# Tuning a minibinder against SecB, one mutation at a time

The target is the preprotein translocase subunit SecB from Clostridia: MDSKKVLADFQLAGNRVSNFSIETKSLDTRSNTVDLNYDIDYNILEIIEDEERYVGLLEFIIIVKAKIKNSILFKINLKMEGIFIGNPKKLTLEHFEDMLELNGIATLSHLSRSYIISVSSLSGLNPPVKLPMINVHKLRELKDKKNEK

The starting design is a helical minibinder of 94 residues: SEEERRKRRELRELFQEMMRAIQEAEEAGEFEGYEPNVGEMLREMGAEIFEAMLDAASTVMLNVDNDVLREFMGLLKRFPRIRRIFLKMIAVLQ

The site of interest lies mostly on the target's β-strands. It includes the hydrophobic residues L45, I47, I48, V55, L57, I83 and I85, the acidic E46, E49 and E81, and a strand carrying A13, N15 and R16. A charged loop, D50 through R53, completes it.

All structures and effects described here come from computational prediction and assessment of the interface, not from measurement. Each candidate adds one mutation to the baseline, the best design so far. At the outset, the predictions cannot reliably place the binder on the target, so its contacts are unknown.

## R83H

Binder R83, in helix 4, has no established partner on the target. Histidine replaces its long, positive side chain with a shorter, mostly neutral ring. With R83H, the binder is predicted to hold the target less firmly. Its placement remains uncertain, so no contact explains the drop, and R83 stays.

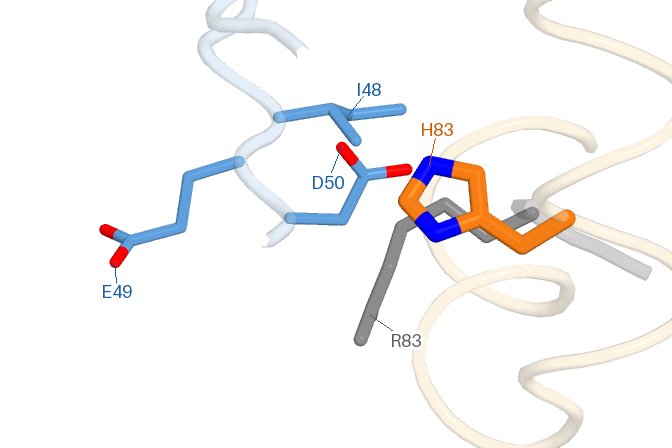
R83H near target I48, E49 and D50, with the old side chain in gray, the new one in orange and target residues in blue. In every panel, a dashed line is a polar contact in that particular model; a bond that most other predictions lack is treated as absent in the text.

## L87E

Binder L87 also sits in helix 4, with unknown contacts. The mutation modeled here is L87E, and it appears to impair binding. No dependable pose emerges. Glutamate is costly to bury where a leucine would fit, but that is only a possible reason. The baseline is unchanged.

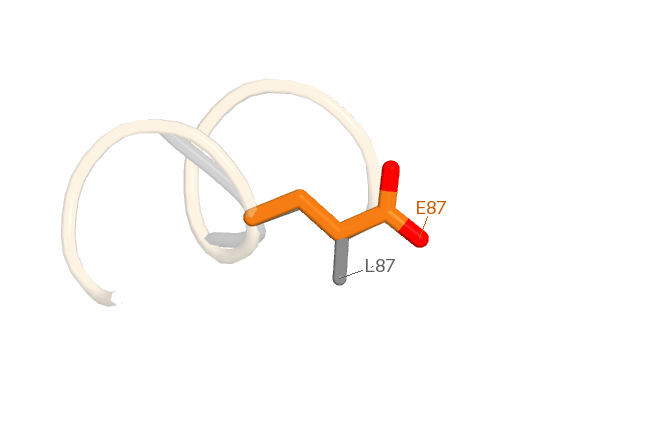
L87E, with the old binder laid onto the new pose and no target residue close enough to draw.

## M73S

Binder M73 is a long, nonpolar residue in helix 3, its partners unresolved. With M73S, the binder is predicted to bind less tightly. The complex is still ill defined, though small, polar serine plausibly offers too little surface for packing. Methionine stays.

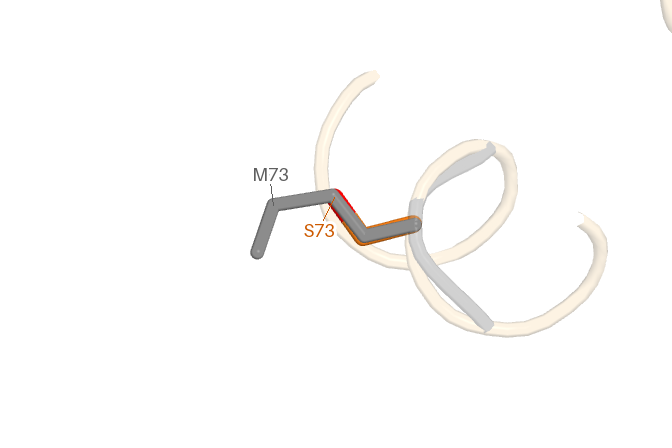
M73S, with the old binder overlaid on the new pose and no target residue within drawing range.

## K77S

One turn along helix 3, binder K77 likewise has no assignable contacts. For the K77S variant, computed binding is weaker than the baseline's. Serine gives up both reach and positive charge, and without a trustworthy pose it is unclear which matters. The mutation is dropped.

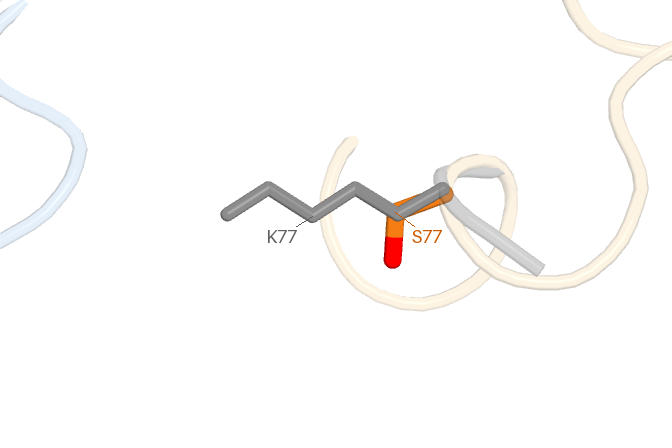
K77S, with the old binder laid onto the new pose and no target residue near enough to show.

## L87Y

This candidate swaps binder L87, still without known partners, for a larger aromatic side chain tipped with a hydroxyl. With L87Y, the binder ends up binding worse in the prediction. The ring may be an awkward shape here, but the placement is too uncertain to tell. Leucine stays.

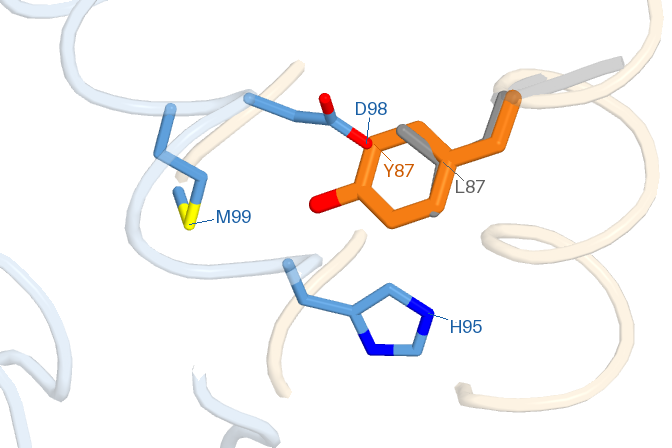
L87Y near target H95, D98 and M99, with the old binder laid onto the new pose.

## L87F

Phenylalanine gives the same helix 4 position a ring without the hydroxyl. With L87F, the binder is expected to hold the target less firmly, again with no reliable pose. This suggests that tyrosine's hydroxyl is not the whole problem and that size or shape also counts. The starting design remains the baseline.

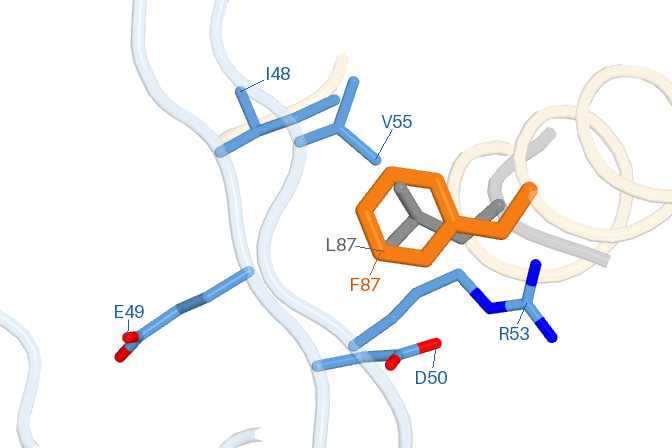
L87F beside target I48, E49, D50, R53 and V55.

## L69Y

Binder L69 is a helix 3 leucine whose contacts are undetermined. Here the model tests L69Y, which appears to impair binding. A bulkier, more polar side chain may fit poorly, though there is no settled interface to check that against. L69 is retained.

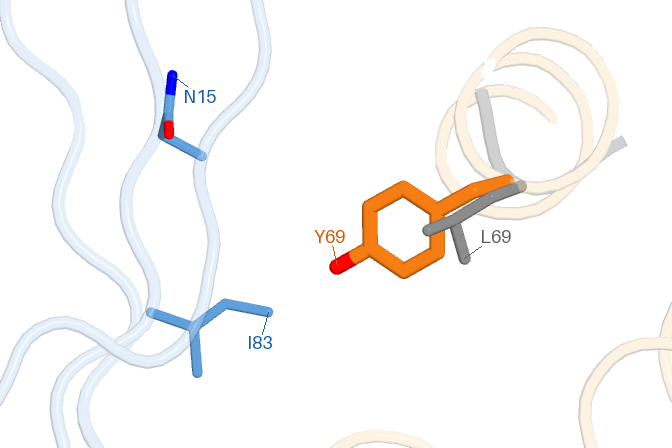
L69Y near target N15 and I83, with the old binder overlaid on the new pose.

## N66M

Binder N66 is a small polar residue early in helix 3, with no defined contacts. With N66M, the binder is predicted to bind more tightly, and this candidate becomes the baseline.

The complex now has a credible pose, with M66 lying against target L57, E81, G82 and I83. Asparagine's amide needs hydrogen bonds when it leaves water, whereas flexible, nonpolar methionine can mold itself to leucine and isoleucine. That probably helps seat helix 3 on the strands.

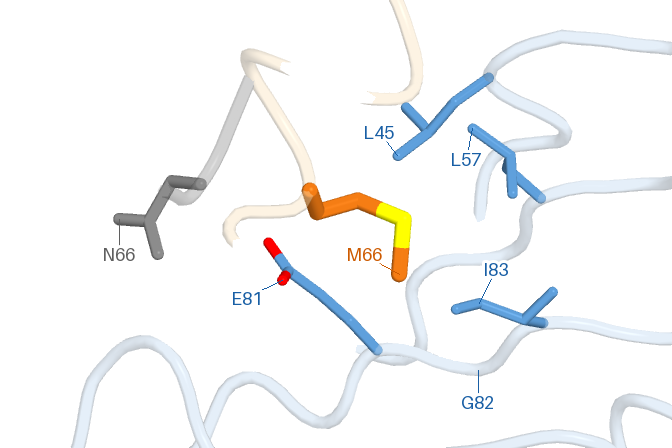
N66M among target L45, L57, E81, G82 and I83, with the old binder laid onto the new pose.

## M73L

In the new baseline, binder M73 reaches from helix 3 to target E46, I48, V55 and L57. The variant assessed is M73L, and its predicted binding is weaker than the baseline's.

Leucine still meets target E46, I48 and L57 but loses V55. It is hydrophobic too, yet shorter and branched, so the likely shortfall is reach. M73 stays.

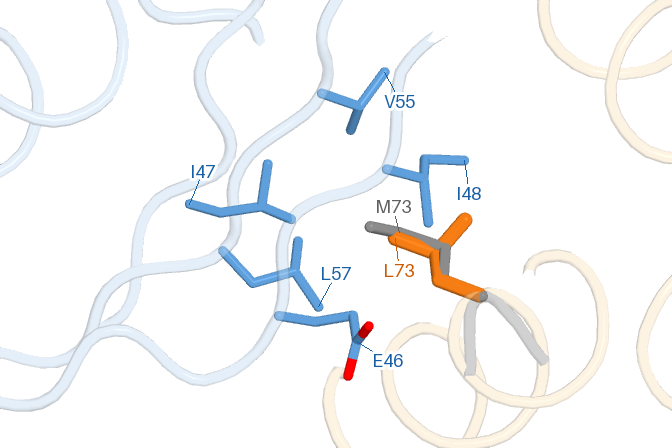
M73L against target E46, I47, I48, V55 and L57.

## V64E

Binder V64, in the loop before helix 3, only grazes target R16 and I83. With V64E, the modeled binder ends up binding worse, so valine is kept.

E64 makes a backbone hydrogen bond to target R16, but not the salt bridge their charges might suggest. Elsewhere, binder M66 loses target I83, and binder R84 loses its salt bridge to target E51. The loop mutation may shift how the binder sits, though neither lost contact is shown to cause the drop.

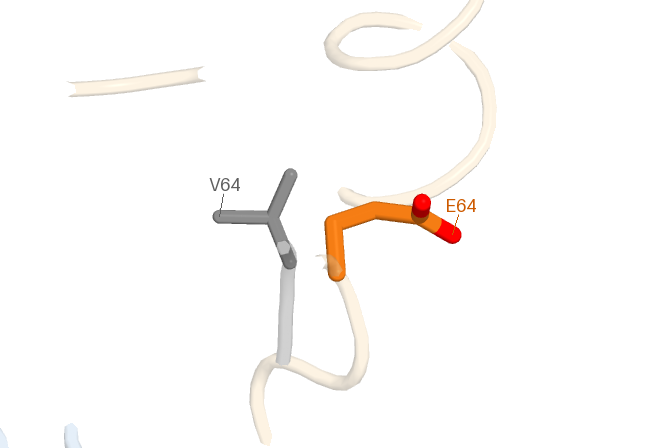
V64E, with the old binder laid onto the new pose and no target residue close enough to draw.

## M73K

Lysine roughly matches the length of binder M73, which rests on target E46, I48, V55 and L57, but it ends in a positive charge. With M73K, the binder is predicted to hold the target far less firmly, and the baseline stands.

The binder can no longer be placed reliably. Even with target E46 nearby, burying a charge among those hydrophobic side chains probably costs too much.

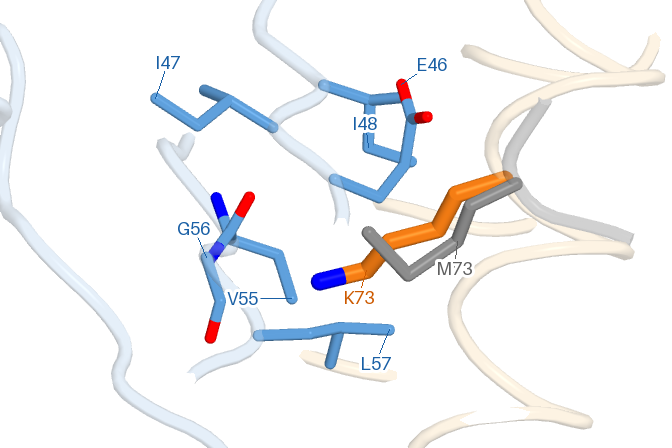
M73K laid onto the earlier design's pose, near target E46, I47, I48, V55, G56 and L57.

## R84H

Binder R84, in helix 4, forms salt bridges with D50 and E51 in the target's charged loop. The mutation modeled is R84H, and it appears to enhance binding. It joins N66M in the baseline.

H84 hydrogen bonds to target D50, and binder K88 gains contact with target E52. Exposed salt bridges often contribute little because water competes for both charges. A compact histidine may let the helix settle more comfortably against this loop.

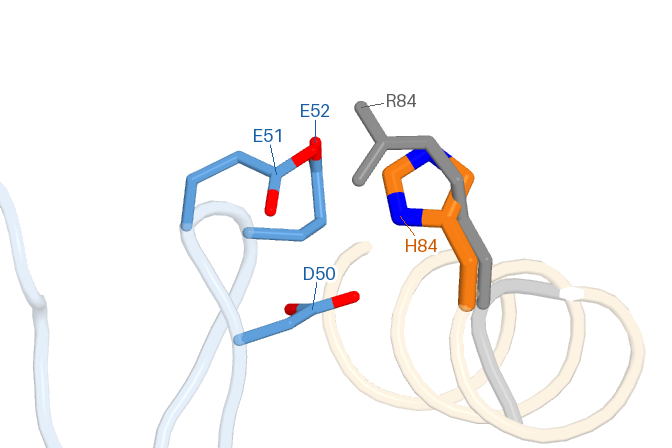
R84H beside target D50, E51 and E52.

## I90L

Binder I90, late in helix 4, nestles against target V55 and I85. Leucine has the same atoms, with the branch one carbon farther out. With I90L, the binder is predicted to bind far less tightly, so isoleucine stays.

The pose becomes uncertain, leaving no new contacts to inspect. So large an effect from an isomer suggests that this patch selects for shape as well as hydrophobicity.

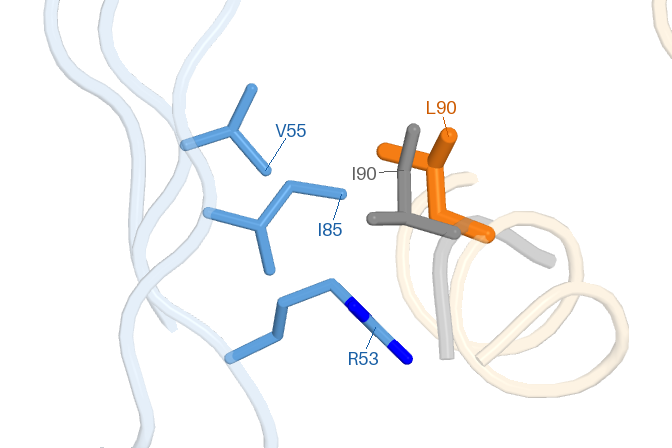
I90L near target R53, V55 and I85.

## V60G

Binder V60 is a loop residue that just brushes target A13, and glycine removes its side chain. The V60G variant has stronger computed binding than the baseline. It is carried forward with N66M and R84H.

G60 itself still makes only glancing contact with A13. Binder M66 gains target L45 and loses I83, while binder M61 loses its packing against target A13. These exchanges do not clearly explain the gain. Glycine allows backbone angles that valine resists, so it may ease strain in the loop.

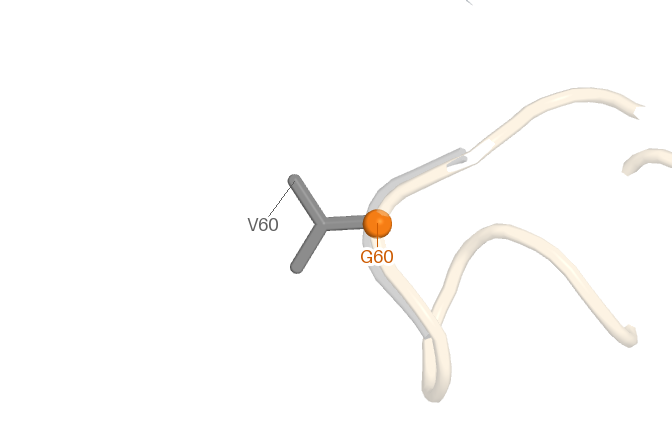
V60G, with no target residue near enough to show.

## L87T

In the current baseline, binder L87 extends from helix 4 across target I48, E49, D50, R53 and V55. With L87T, the binder ends up binding far worse in the prediction, and the mutation is discarded.

Threonine keeps target D50, R53 and V55 but loses I48 and E49. The effects spread: binder L62 moves its backbone hydrogen bond from target A13 to N15, and binder L62 and L69 both lose target I83. Binder N63 gains a hydrogen bond to target R16 and binder R83 meets target E49, apparently without compensating.

Together with the earlier glutamate, tyrosine and phenylalanine candidates, this suggests that position 87 suits a medium-sized aliphatic side chain.

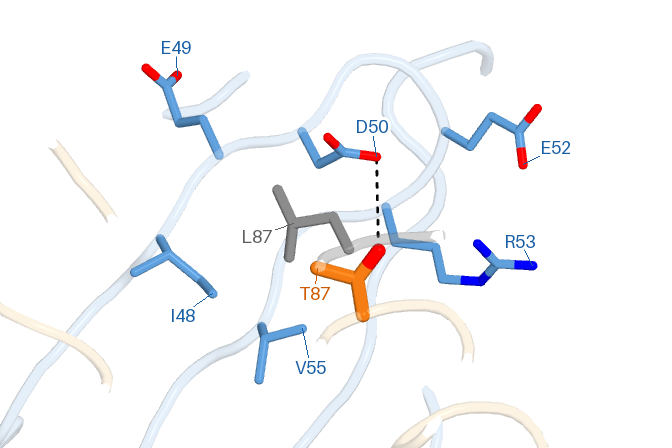
L87T among target I48, E49, D50, E52, R53 and V55.

## I90D

This candidate puts a short, acidic side chain where binder I90 touches target V55 and I85, close to target R53. With I90D, the binder is expected to hold the target far less firmly.

No dependable pose survives. Aspartate probably sacrifices nonpolar packing while bringing a charge to a hydrophobic patch, and it is also a poor helix former. I90 is retained.

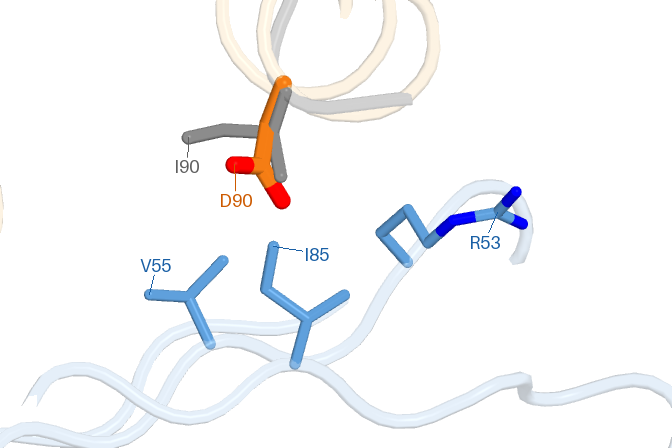
I90D laid onto the earlier design's pose, near target R53, V55 and I85.

## I90K

Lysine offers the opposite charge and a longer hydrocarbon stem at binder I90's contact with target V55 and I85. When I90K is modeled, it appears to impair binding severely, and the baseline is unchanged.

The placement is again unresolved. Repulsion from target R53 may contribute, but the explanation that also covers leucine and aspartate is a likely need for isoleucine's particular nonpolar shape.

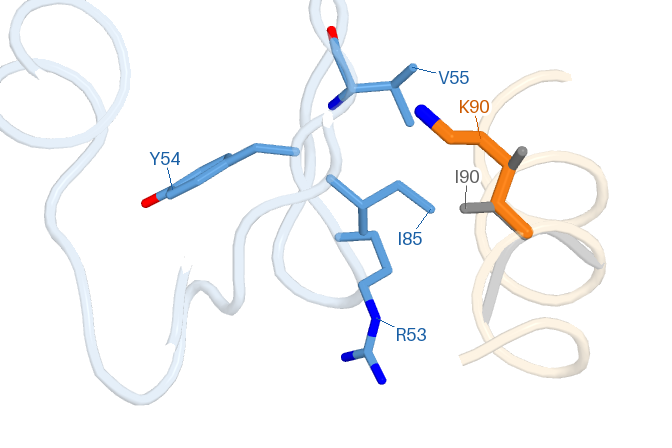
I90K laid onto the earlier design's pose, beside target R53, Y54, V55 and I85.

## M73H

Binder M73 now contacts target E46, I47, I48, V55 and L57 from helix 3. With M73H, the binder is predicted to bind far less tightly, so methionine stays.

The complex loses its well-defined pose. A rigid, polar ring probably cannot follow this surface as methionine does. Like serine, leucine and lysine, histidine lacks methionine's combination of length, flexibility and nonpolar character.

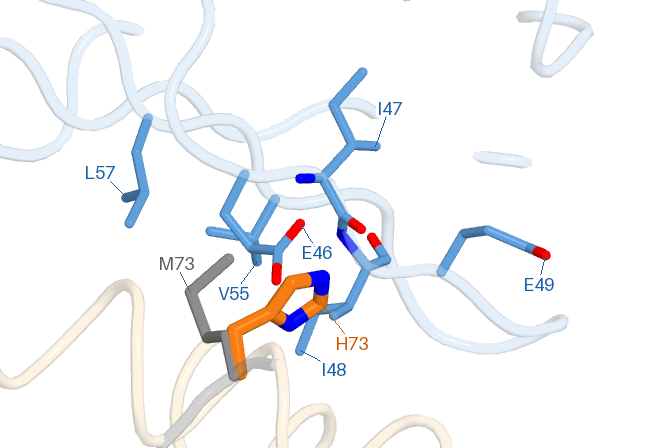
M73H laid onto the earlier design's pose, near target E46, I47, I48, E49, V55 and L57.

## The resulting design

The best design of the series is V60G/N66M/R84H, with a confidently modeled interface and far better predicted binding than the start.

Its sequence is: SEEERRKRRELRELFQEMMRAIQEAEEAGEFEGYEPNVGEMLREMGAEIFEAMLDAASTGMLNVDMDVLREFMGLLKRFPRIRHIFLKMIAVLQ

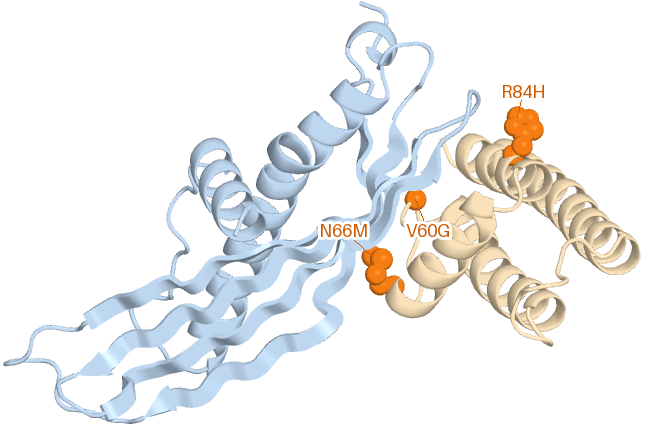
The whole final complex, with the target in pale blue, the binder in pale orange and the side chains that differ from the start as orange spheres.

## What this target wants from a binder

The predictions favor two helices presenting well-fitted nonpolar side chains to the target's strands. On helix 3, binder M66 covers target L45, L57 and E81, binder L69 meets target L57 and I83, and binder M73 spans target E46 through I48, V55 and L57. On helix 4, binder L87 links target I48 and V55 with the charged loop, while binder I90 fits against target V55 and I85. Among the residues tried, the preferences are methionine at 66 and 73, leucine at 69 and 87, and isoleucine at 90.

Polar contacts surround this core. Binder K77 forms a salt bridge with target E46 and is favored over serine, while binder H84 hydrogen bonds to target D50 and is favored over arginine. Binder R70 and Q94 hydrogen bond to the target's L45 backbone and R53, respectively, though neither position is varied. In the binder's loop, L62 pairs backbone to backbone with target A13, and glycine is preferred to valine at 60.

The predictions argue against charged or polar residues at binder positions 73, 87 and 90, aromatic rings at 69 and 87, and glutamate at 64. Even conservative swaps at 73 and 90 reduce predicted binding, so a side chain here appears to need a matching shape as well as suitable chemistry.